A binder for this site on a globin domain-containing protein from Ancylostoma faces a mixed chemical problem. The mostly helical surface sets leucines, valines and phenylalanines beside lysines and glutamines, so the binder must cover nonpolar groups without leaving polar ones buried and unpartnered.

The target sequence is: MDVLRQLTSEEMDLLRSSVRIISENATEVGCNTYEMIFEQSPYVKEFFHFTKSDDDAYRQKQTVQLAQKYMQVLIAFVEGIEDPSILEPVSAKLIEIHRKVDDVQMAAHWGVFTECTLYNIRKALEKDEHFNDMDRLDAAVMLWRMVIRGIVRRLKASFANGPDEPRTANDPGSTSASSRNSPV

The starting design, a 64-residue helical minibinder, is: SSDRLESALMYFYIQPALSSLMEDSRSSSKYSEKEIFELSDEVNELLDNGDVDEAVELLEKFAQ

Modelled complex:
Amino acid sequence: MDVLRQLTSEEMDLLRSSVRIISENATEVGCNTYEMIFEQSPYVKEFFHFTKSDDDAYRQKQTVQLAQKYMQVLIAFVEGIEDPSILEPVSAKLIEIHRKVDDVQMAAHWGVFTECTLYNIRKALEKDEHFNDMDRLDAAVMLWRMVIRGIVRRLKASFANGPDEPRTANDPGSTSASSRNSPV
Amino acid sequence: SSDRLESALMYFYIQPALSSLMEDSRSSSKYSEKEIFELSDEVNELLDNGDVDEAVELLEKFAQ
């Protein structure tokens, strides 16, 4: 059972209130999060081709776009909690895309994404008067941790390597990650 | 809502492939950095429109 489906209506209302604030500040939250991720993991930075560009305006534009897409994932996932049928089609599509791209080494770095995201969500929420109360702020951040943990668990299941956990995928071929995306 | 989640997730997962294409193009001179940047913009626009399968197909053509 997915823990996300056990939230009370009060917890859902708290999460929904926090989502509104995060949505209103999504670009700033996302940019601060990715700046922190790239600082803590230069390896993750290498997955984003634009970070190597000498064109400062292009890099800034691409960073904003990346930040916005990342926050869209988080926000859409939270909105999908109210309709659990959203998550299953996404998981199936991710498995299909994984096969086609054959490059999922970013999956090994979910921890740095999780902690950097939660840090910046807390920083954004604590500025808003609705989260002046420490207990309320802590509760909201805990709900976001539960959401992010649910996302990570789902994505890890879609990127499983090896044959010891058979999936209903239509491709019986290898599930091994390609070395094509490794630094050379 | 489901479309937004799918599109945003696909944006995230195509980035390593774009980075790999840039590294390959540097060694082979098959594509310029500008062409990779333009591909990235086109793929991202397709994803914004919810055209996930088209975005992946476009990326696959360049990977060949």
């Amino acid at each position: 059972m997915d823990v996300l489906r056990q939230l009370t209506s009060e917890e859902m209302d708290l999460l929904r209130s926090s989502v509104r604030i995060i949505s209103e500040n999504a670009t700033e939250v996302g940019c601060n999060t990715y700046e922190m991720i790239f600082e803590q993991s230069p390896y993750v930075k290498e997955f984003f081709h634009f970070t190597k560009s000498d064109d400062d305006a292009y890099r800034q534009k691409q960073t904003v776009q990346l930040a916005q897409k990342y926050m869209q994932v988080l926000i859409a996932f939270v909105e999908g909690i109210e309709d659990p049928s959203i998550l299953e089609p996404v998981s199936a599509k991710l498995i299909e895309i994984h096969r086609k791209v054959d490059d999922v080494q970013m999956a090994a770095h979910w921890g740095v994404f999780t902690e950097c995201t939660l840090y910046n969500i807390r920083k954004a929420l604590e500025k808003d008067e609705h989260f002046n109360d420490m207990d309320r702020l802590d509760a909201a951040v805990m709900l976001w941790r539960m959401v992010i943990r649910g996302i990570v668990r789902r994505l890890k299941a879609s990127f499983a390597n090896g044959p010891d956990e058979p999936r209903t995928a239509n491709d019986p071929g290898s599930t091994s990650a390609s070395s094509r995306n490794s630094p050379v | 809502s489901s479309d937004r989640l799918e599109s945003a997730l696909m944006y995230f997962y195509i980035q390593p492939a774009l980075s790999s294409l840039m590294e390959d193009s540097r060694s082979s001179s098959k594509y310029s950095e500008k062409e990779i940047f333009e591909l990235s913009d086109e793929v991202n626009e397709l994803l914004d429109n919810g055209d996930v399968d088209e975005a992946v197909e476009l990326l696959e053509k360049f990977a060949q």

Every structure and outcome here is a computed prediction, not a laboratory measurement. Each variant is compared with the baseline, the best design so far. Changes are always in the binder, and their contact partners are always in the target.

Consider Ala8Phe + Pro16Ala, which is predicted to worsen binding greatly. In the binder's first helix, Ala8 grazes the target's Lys69, Gln72 and Val73, while Pro16 grazes Phe47 and Asp103. The variant cannot be placed with confidence. A phenyl ring may crowd position 8, but the two changes cannot be separated here.

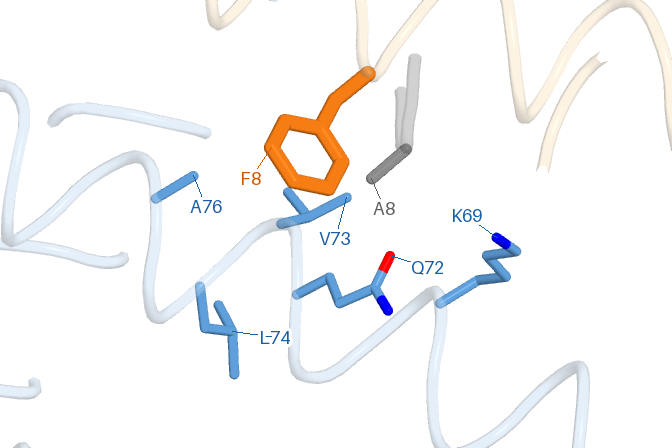
Ala8Phe near target Lys69, Gln72 and Val73, with the variant laid onto the earlier pose; old side chains are gray, new ones orange and target residues blue. Each close-up shows one of several predicted models, with close polar atoms joined by dashes; the description keeps to bonds found in a majority of the models.

Glu6Ile is likely, relative to the baseline, to be highly beneficial for binding. Glu6, in the first helix, lies against the target's Lys93 and forms a salt bridge with it. Isoleucine gives up the charge pair, keeps the packing and adds Val90, while binder Ser2 gains a hydrogen bond to the Ile86 backbone. Covering nonpolar surface appears to be worth more here than the salt bridge. This variant becomes the baseline.

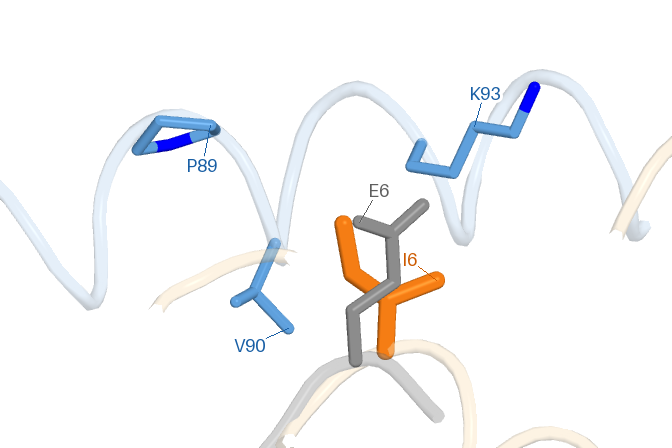
Glu6Ile beside target Pro89, Val90 and Lys93.

With Met22Arg + Arg26Lys in place, the target is predicted to be engaged far worse, and the baseline stands. Further along the first helix, Met22 rests on the target's His49, Lys52 and Ser53, and Arg26 just reaches Lys52. No reliable pose emerges. An added positive charge beside Lys52 is a plausible cause, though neither change is tested alone.

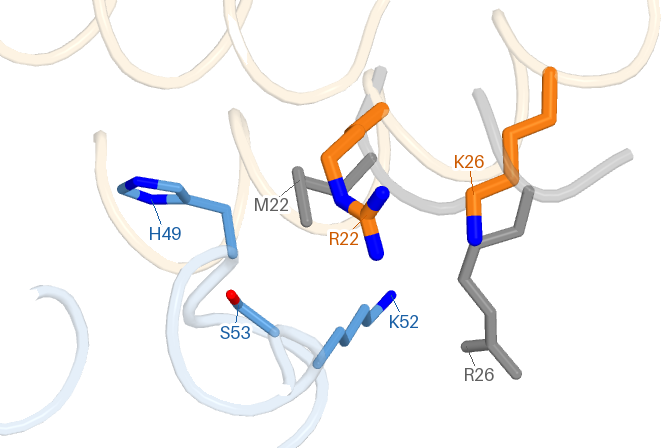
Met22Arg + Arg26Lys near target His49, Lys52 and Ser53, with the variant laid onto the earlier pose.

Consider Ala8Phe + Leu9Ile, which is expected to weaken binding sharply. Baseline Leu9 sits against the target's Val73 and Leu94. The variant adopts a different pose, in which neither new side chain keeps a steady contact, and it is set aside. Phe8 recurs from the first variant, which makes it a suspect without proving the case.

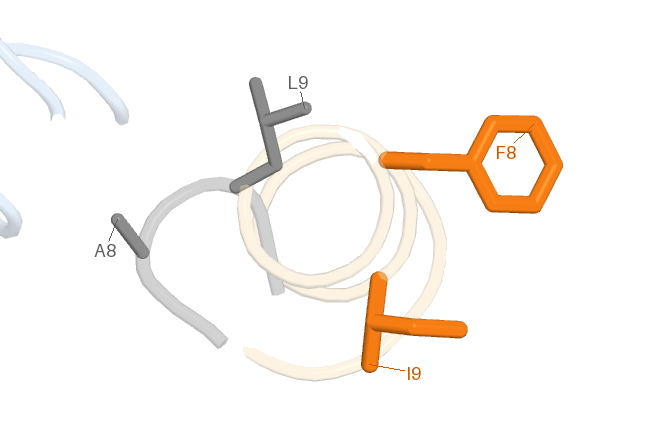
Ala8Phe + Leu9Ile, with the old binder laid onto the new pose and no target residue close enough to draw.

Ala8Asn + Phe37Met is likely to be beneficial for binding. Asn8 turns alanine's glancing contacts into packing against the target's Lys69 and a hydrogen bond to Gln72, as suits a small amide among polar neighbors. In the second helix, Met37 keeps phenylalanine's contact with Tyr58 but loses Ser53, and nearby binder Ser40 gains contacts with His49 and Tyr58. Either change could be responsible, and both enter the baseline.

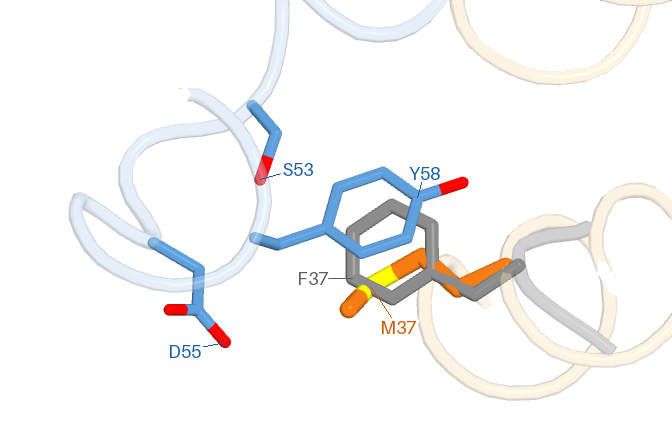
Phe37Met beside target Ser53, Asp55 and Tyr58.

With Pro16Ala in place, the modelled binding is worse, so proline stays. Pro16 now packs against the target's Phe47 and Asp103, whereas alanine reaches only Phe47. Binder Phe12 also loses Phe48, and Gln15 loses its hydrogen bond to His49, although hydrogen bonds form elsewhere. Proline tends to bend a helix, and that shape may position its neighbors.

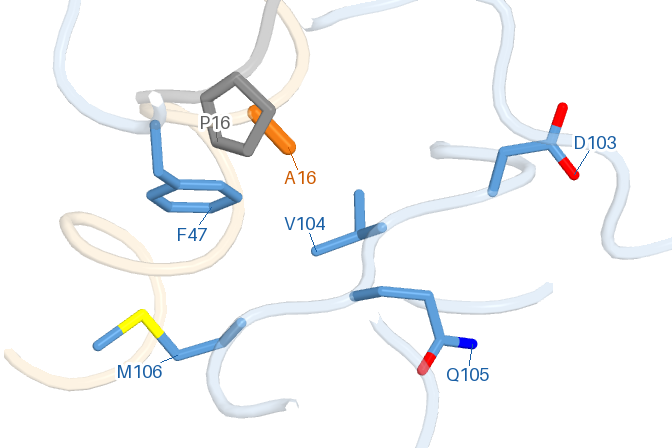
Pro16Ala near target Phe47, Asp103 and Met106.

Consider Leu9Ile, which is predicted to leave binding about the same. Isoleucine keeps the contacts with the target's Val73 and Leu94 and adds Leu155, while binder Tyr13 loses Leu94. This nonpolar patch seems to accept either isomer, which strengthens the suspicion against Phe8 in the earlier pair. The baseline keeps leucine.

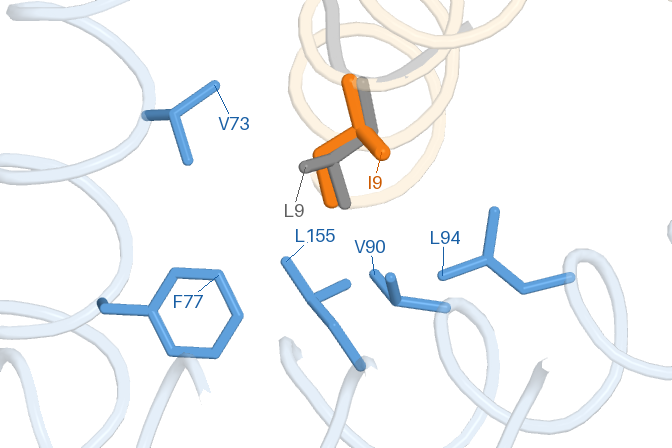
Leu9Ile among target Val73, Leu94 and Leu155.

Pro16Leu is likely to be strongly detrimental to binding, and is not kept. Like alanine, leucine retains the target's Phe47 and loses Asp103. Binder Phe12 again leaves Phe48, and Ser19 loses its hydrogen bonds to Lys52. Since both a smaller and a larger side chain fall short, proline's geometry probably matters more than nonpolar bulk.

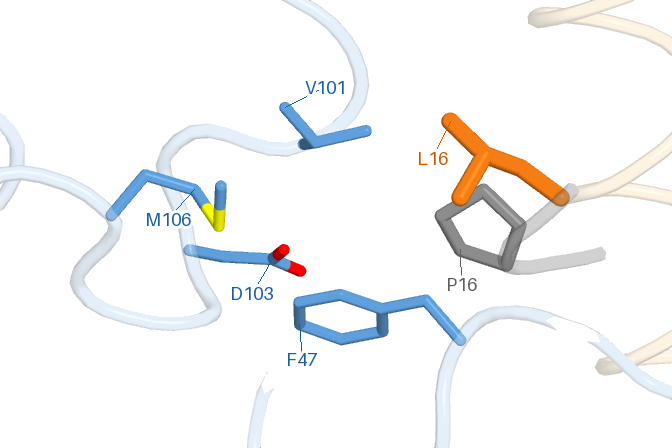
Pro16Leu near target Phe47, Val101, Asp103 and Met106.

With Leu9Ile + Ser27Lys in place, the target is expected to be engaged about as well as by the baseline, which is retained. Ile9 again adds the target's Leu155 to Val73 and Leu94. Position 27, late in the first helix, has no steady contact as serine or lysine, which probably explains why the added charge matters little.

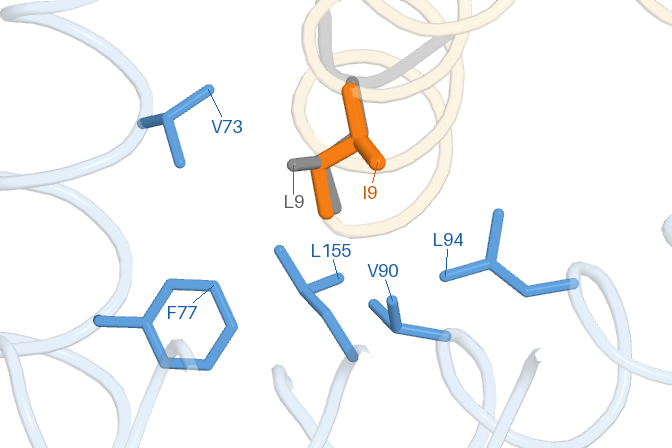
Leu9Ile beside target Val73, Phe77, Leu94 and Leu155.

Consider Met37Asn + Val52Tyr, which is predicted to worsen binding. Asn37 still touches the target's Tyr58, though an amide offers the ring less nonpolar surface than methionine. In the third helix, Val52 only brushes Lys93 and Ile97, while tyrosine packs against Lys93. Hydrogen bonds from binder Gln15, Ser19 and Ser40 disappear. The cost cannot be assigned to either change, and neither is kept.

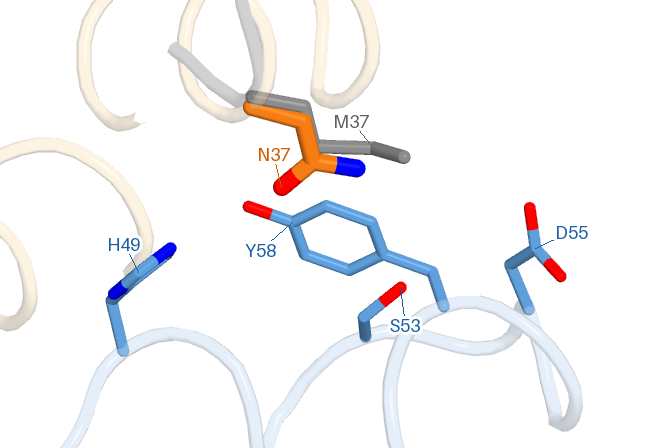
Met37Asn near target His49, Ser53 and Tyr58.

Asn8Phe is likely to be detrimental to binding, so asparagine remains. The ring packs against the target's Lys69, Gln72 and Val73, but it cannot make the hydrogen bond to Gln72, and binder Phe12 loses Phe48. Taken with the earlier Phe8 variants, this suggests that the position suits a compact side chain better than a bulky ring, even one that touches more of the target.

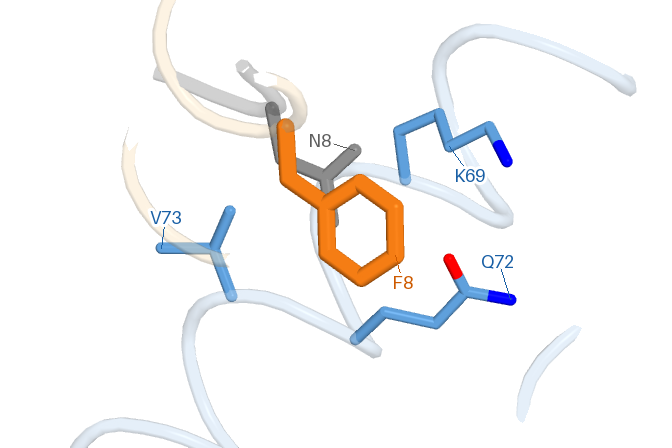
Asn8Phe beside target Lys69, Gln72 and Val73.

With Tyr11Asn + Asp41Asn in place, the computed binding is far worse, and the baseline holds. Tyr11, in the first helix, lies across the target's Leu66 and Lys69, but the shorter asparagine keeps only Lys69. In the second helix, neutralizing Asp41 removes its salt bridge with Lys61, leaving faint contacts with Tyr58 and Gln62. Either loss could explain the decline.

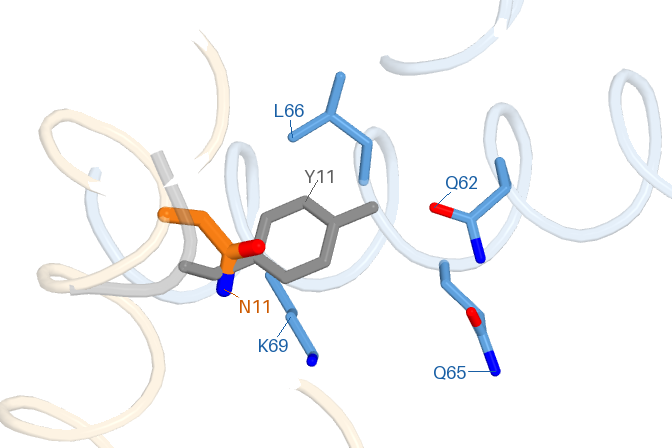
Tyr11Asn near target Gln65, Leu66 and Lys69.

Consider Ile6Lys + Leu9Asn, which is expected to weaken binding severely. Baseline Ile6 covers the target's Val90 and Lys93, and Leu9 covers Val73 and Leu94. The variant has no dependable pose and is dropped. Lysine would bring a like charge toward Lys93, and asparagine would put an amide among hydrocarbons, so both are plausible liabilities.

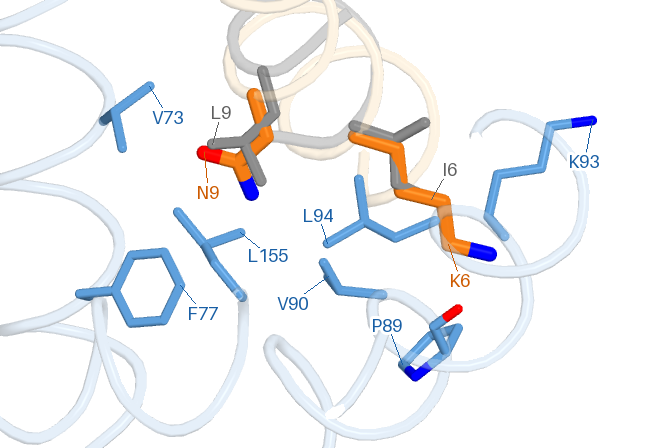
Ile6Lys + Leu9Asn near target Val73, Val90, Lys93 and Leu94, with the variant laid onto the earlier pose.

Ile6Tyr + Phe12Leu is likely to be beneficial for binding. Tyr6 keeps the target's Lys93 and trades Val90 for Ile97. In the first helix, Phe12 packs against Tyr34, Phe48, Leu66, Lys69 and Tyr70, whereas leucine only skims Tyr34, Leu66 and Val73. Binder Tyr13 gains Ile97 and Met10 gains Lys100, while Leu5 loses Ala76 and Val90. The smaller residue may let the helix settle differently, but the contacts do not clearly explain the gain. Both changes join the baseline.

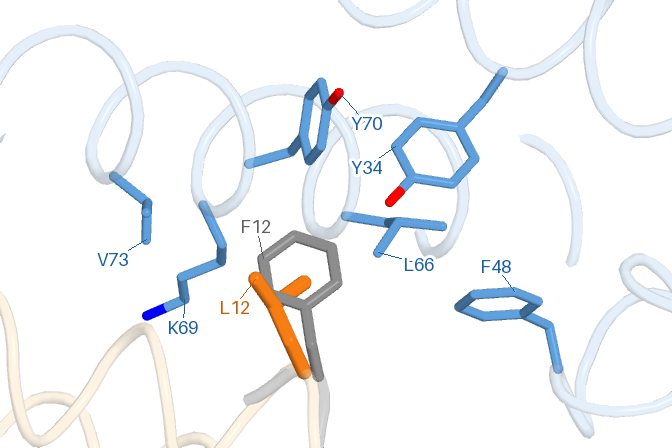
Phe12Leu among target Tyr34, Phe48, Leu66 and Tyr70.

With Leu12Ile in place, the target is predicted to be engaged about equally well. Isoleucine replaces leucine's light contacts with packing against the target's Tyr70. Binder Leu5 regains Ala76 and Val90, but Tyr13 loses Phe159 and Ser19 loses Phe48. These shifts appear to cancel, and leucine stays.

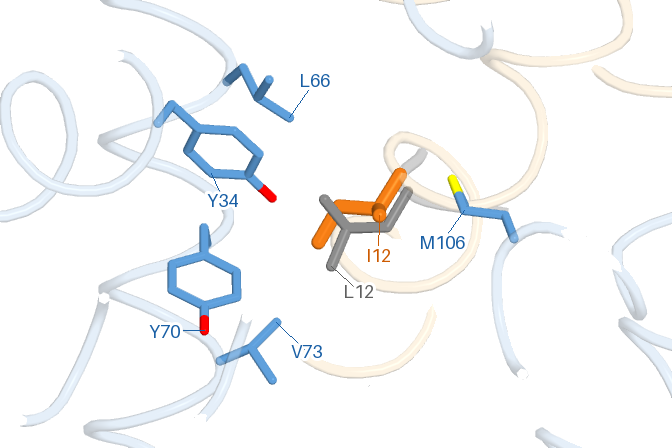
Leu12Ile near target Tyr34, Leu66, Tyr70 and Val73.

The best design overall carries Glu6Tyr + Ala8Asn + Phe12Leu + Phe37Met. It is predicted to bind far better than the starting design, with a confidently modelled interface.

Its sequence is: SSDRLYSNLMYLYIQPALSSLMEDSRSSSKYSEKEIMELSDEVNELLDNGDVDEAVELLEKFAQ

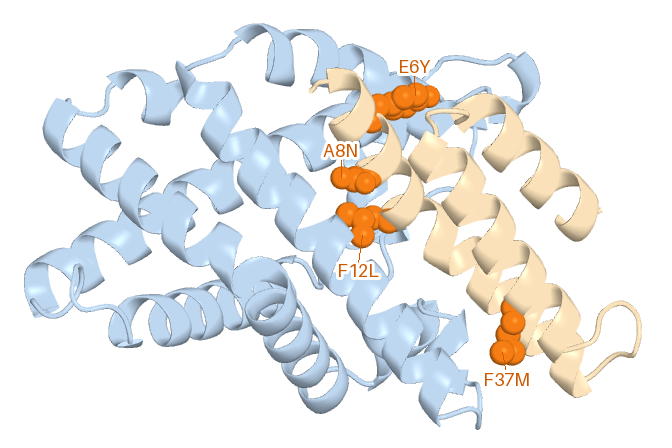
The final complex, with the target pale blue, the binder pale orange and side chains that differ from the start as orange spheres.

The predictions favor a binder whose first helix carries most of the interface. Leu5, Tyr6, Leu9, Met10 and Tyr13 cover the target's Val73, Phe77, Lys93, Ile97, Lys100 and Phe159. Position 6 does best with an uncharged, largely nonpolar side chain, and positions 9 and 12 accept leucine or isoleucine. The favored designs have a small amide at 8 for the target's Gln72, tyrosine at 11 over Leu66 and Lys69, proline at 16 against Phe47, and methionine at 22 and 37 against His49 and Tyr58, respectively. Around this core, binder Glu23, Asp41, Asp48 and Asp53 pair with the target's Lys52, Lys61, Lys69 and Lys100.

The clearest things to avoid are phenylalanine at 8 and replacing Pro16. On the weaker evidence of paired changes, the predictions also disfavor added positive charge at 6 or 22, asparagine at 9, 11, 37 or 41, and tyrosine at 52.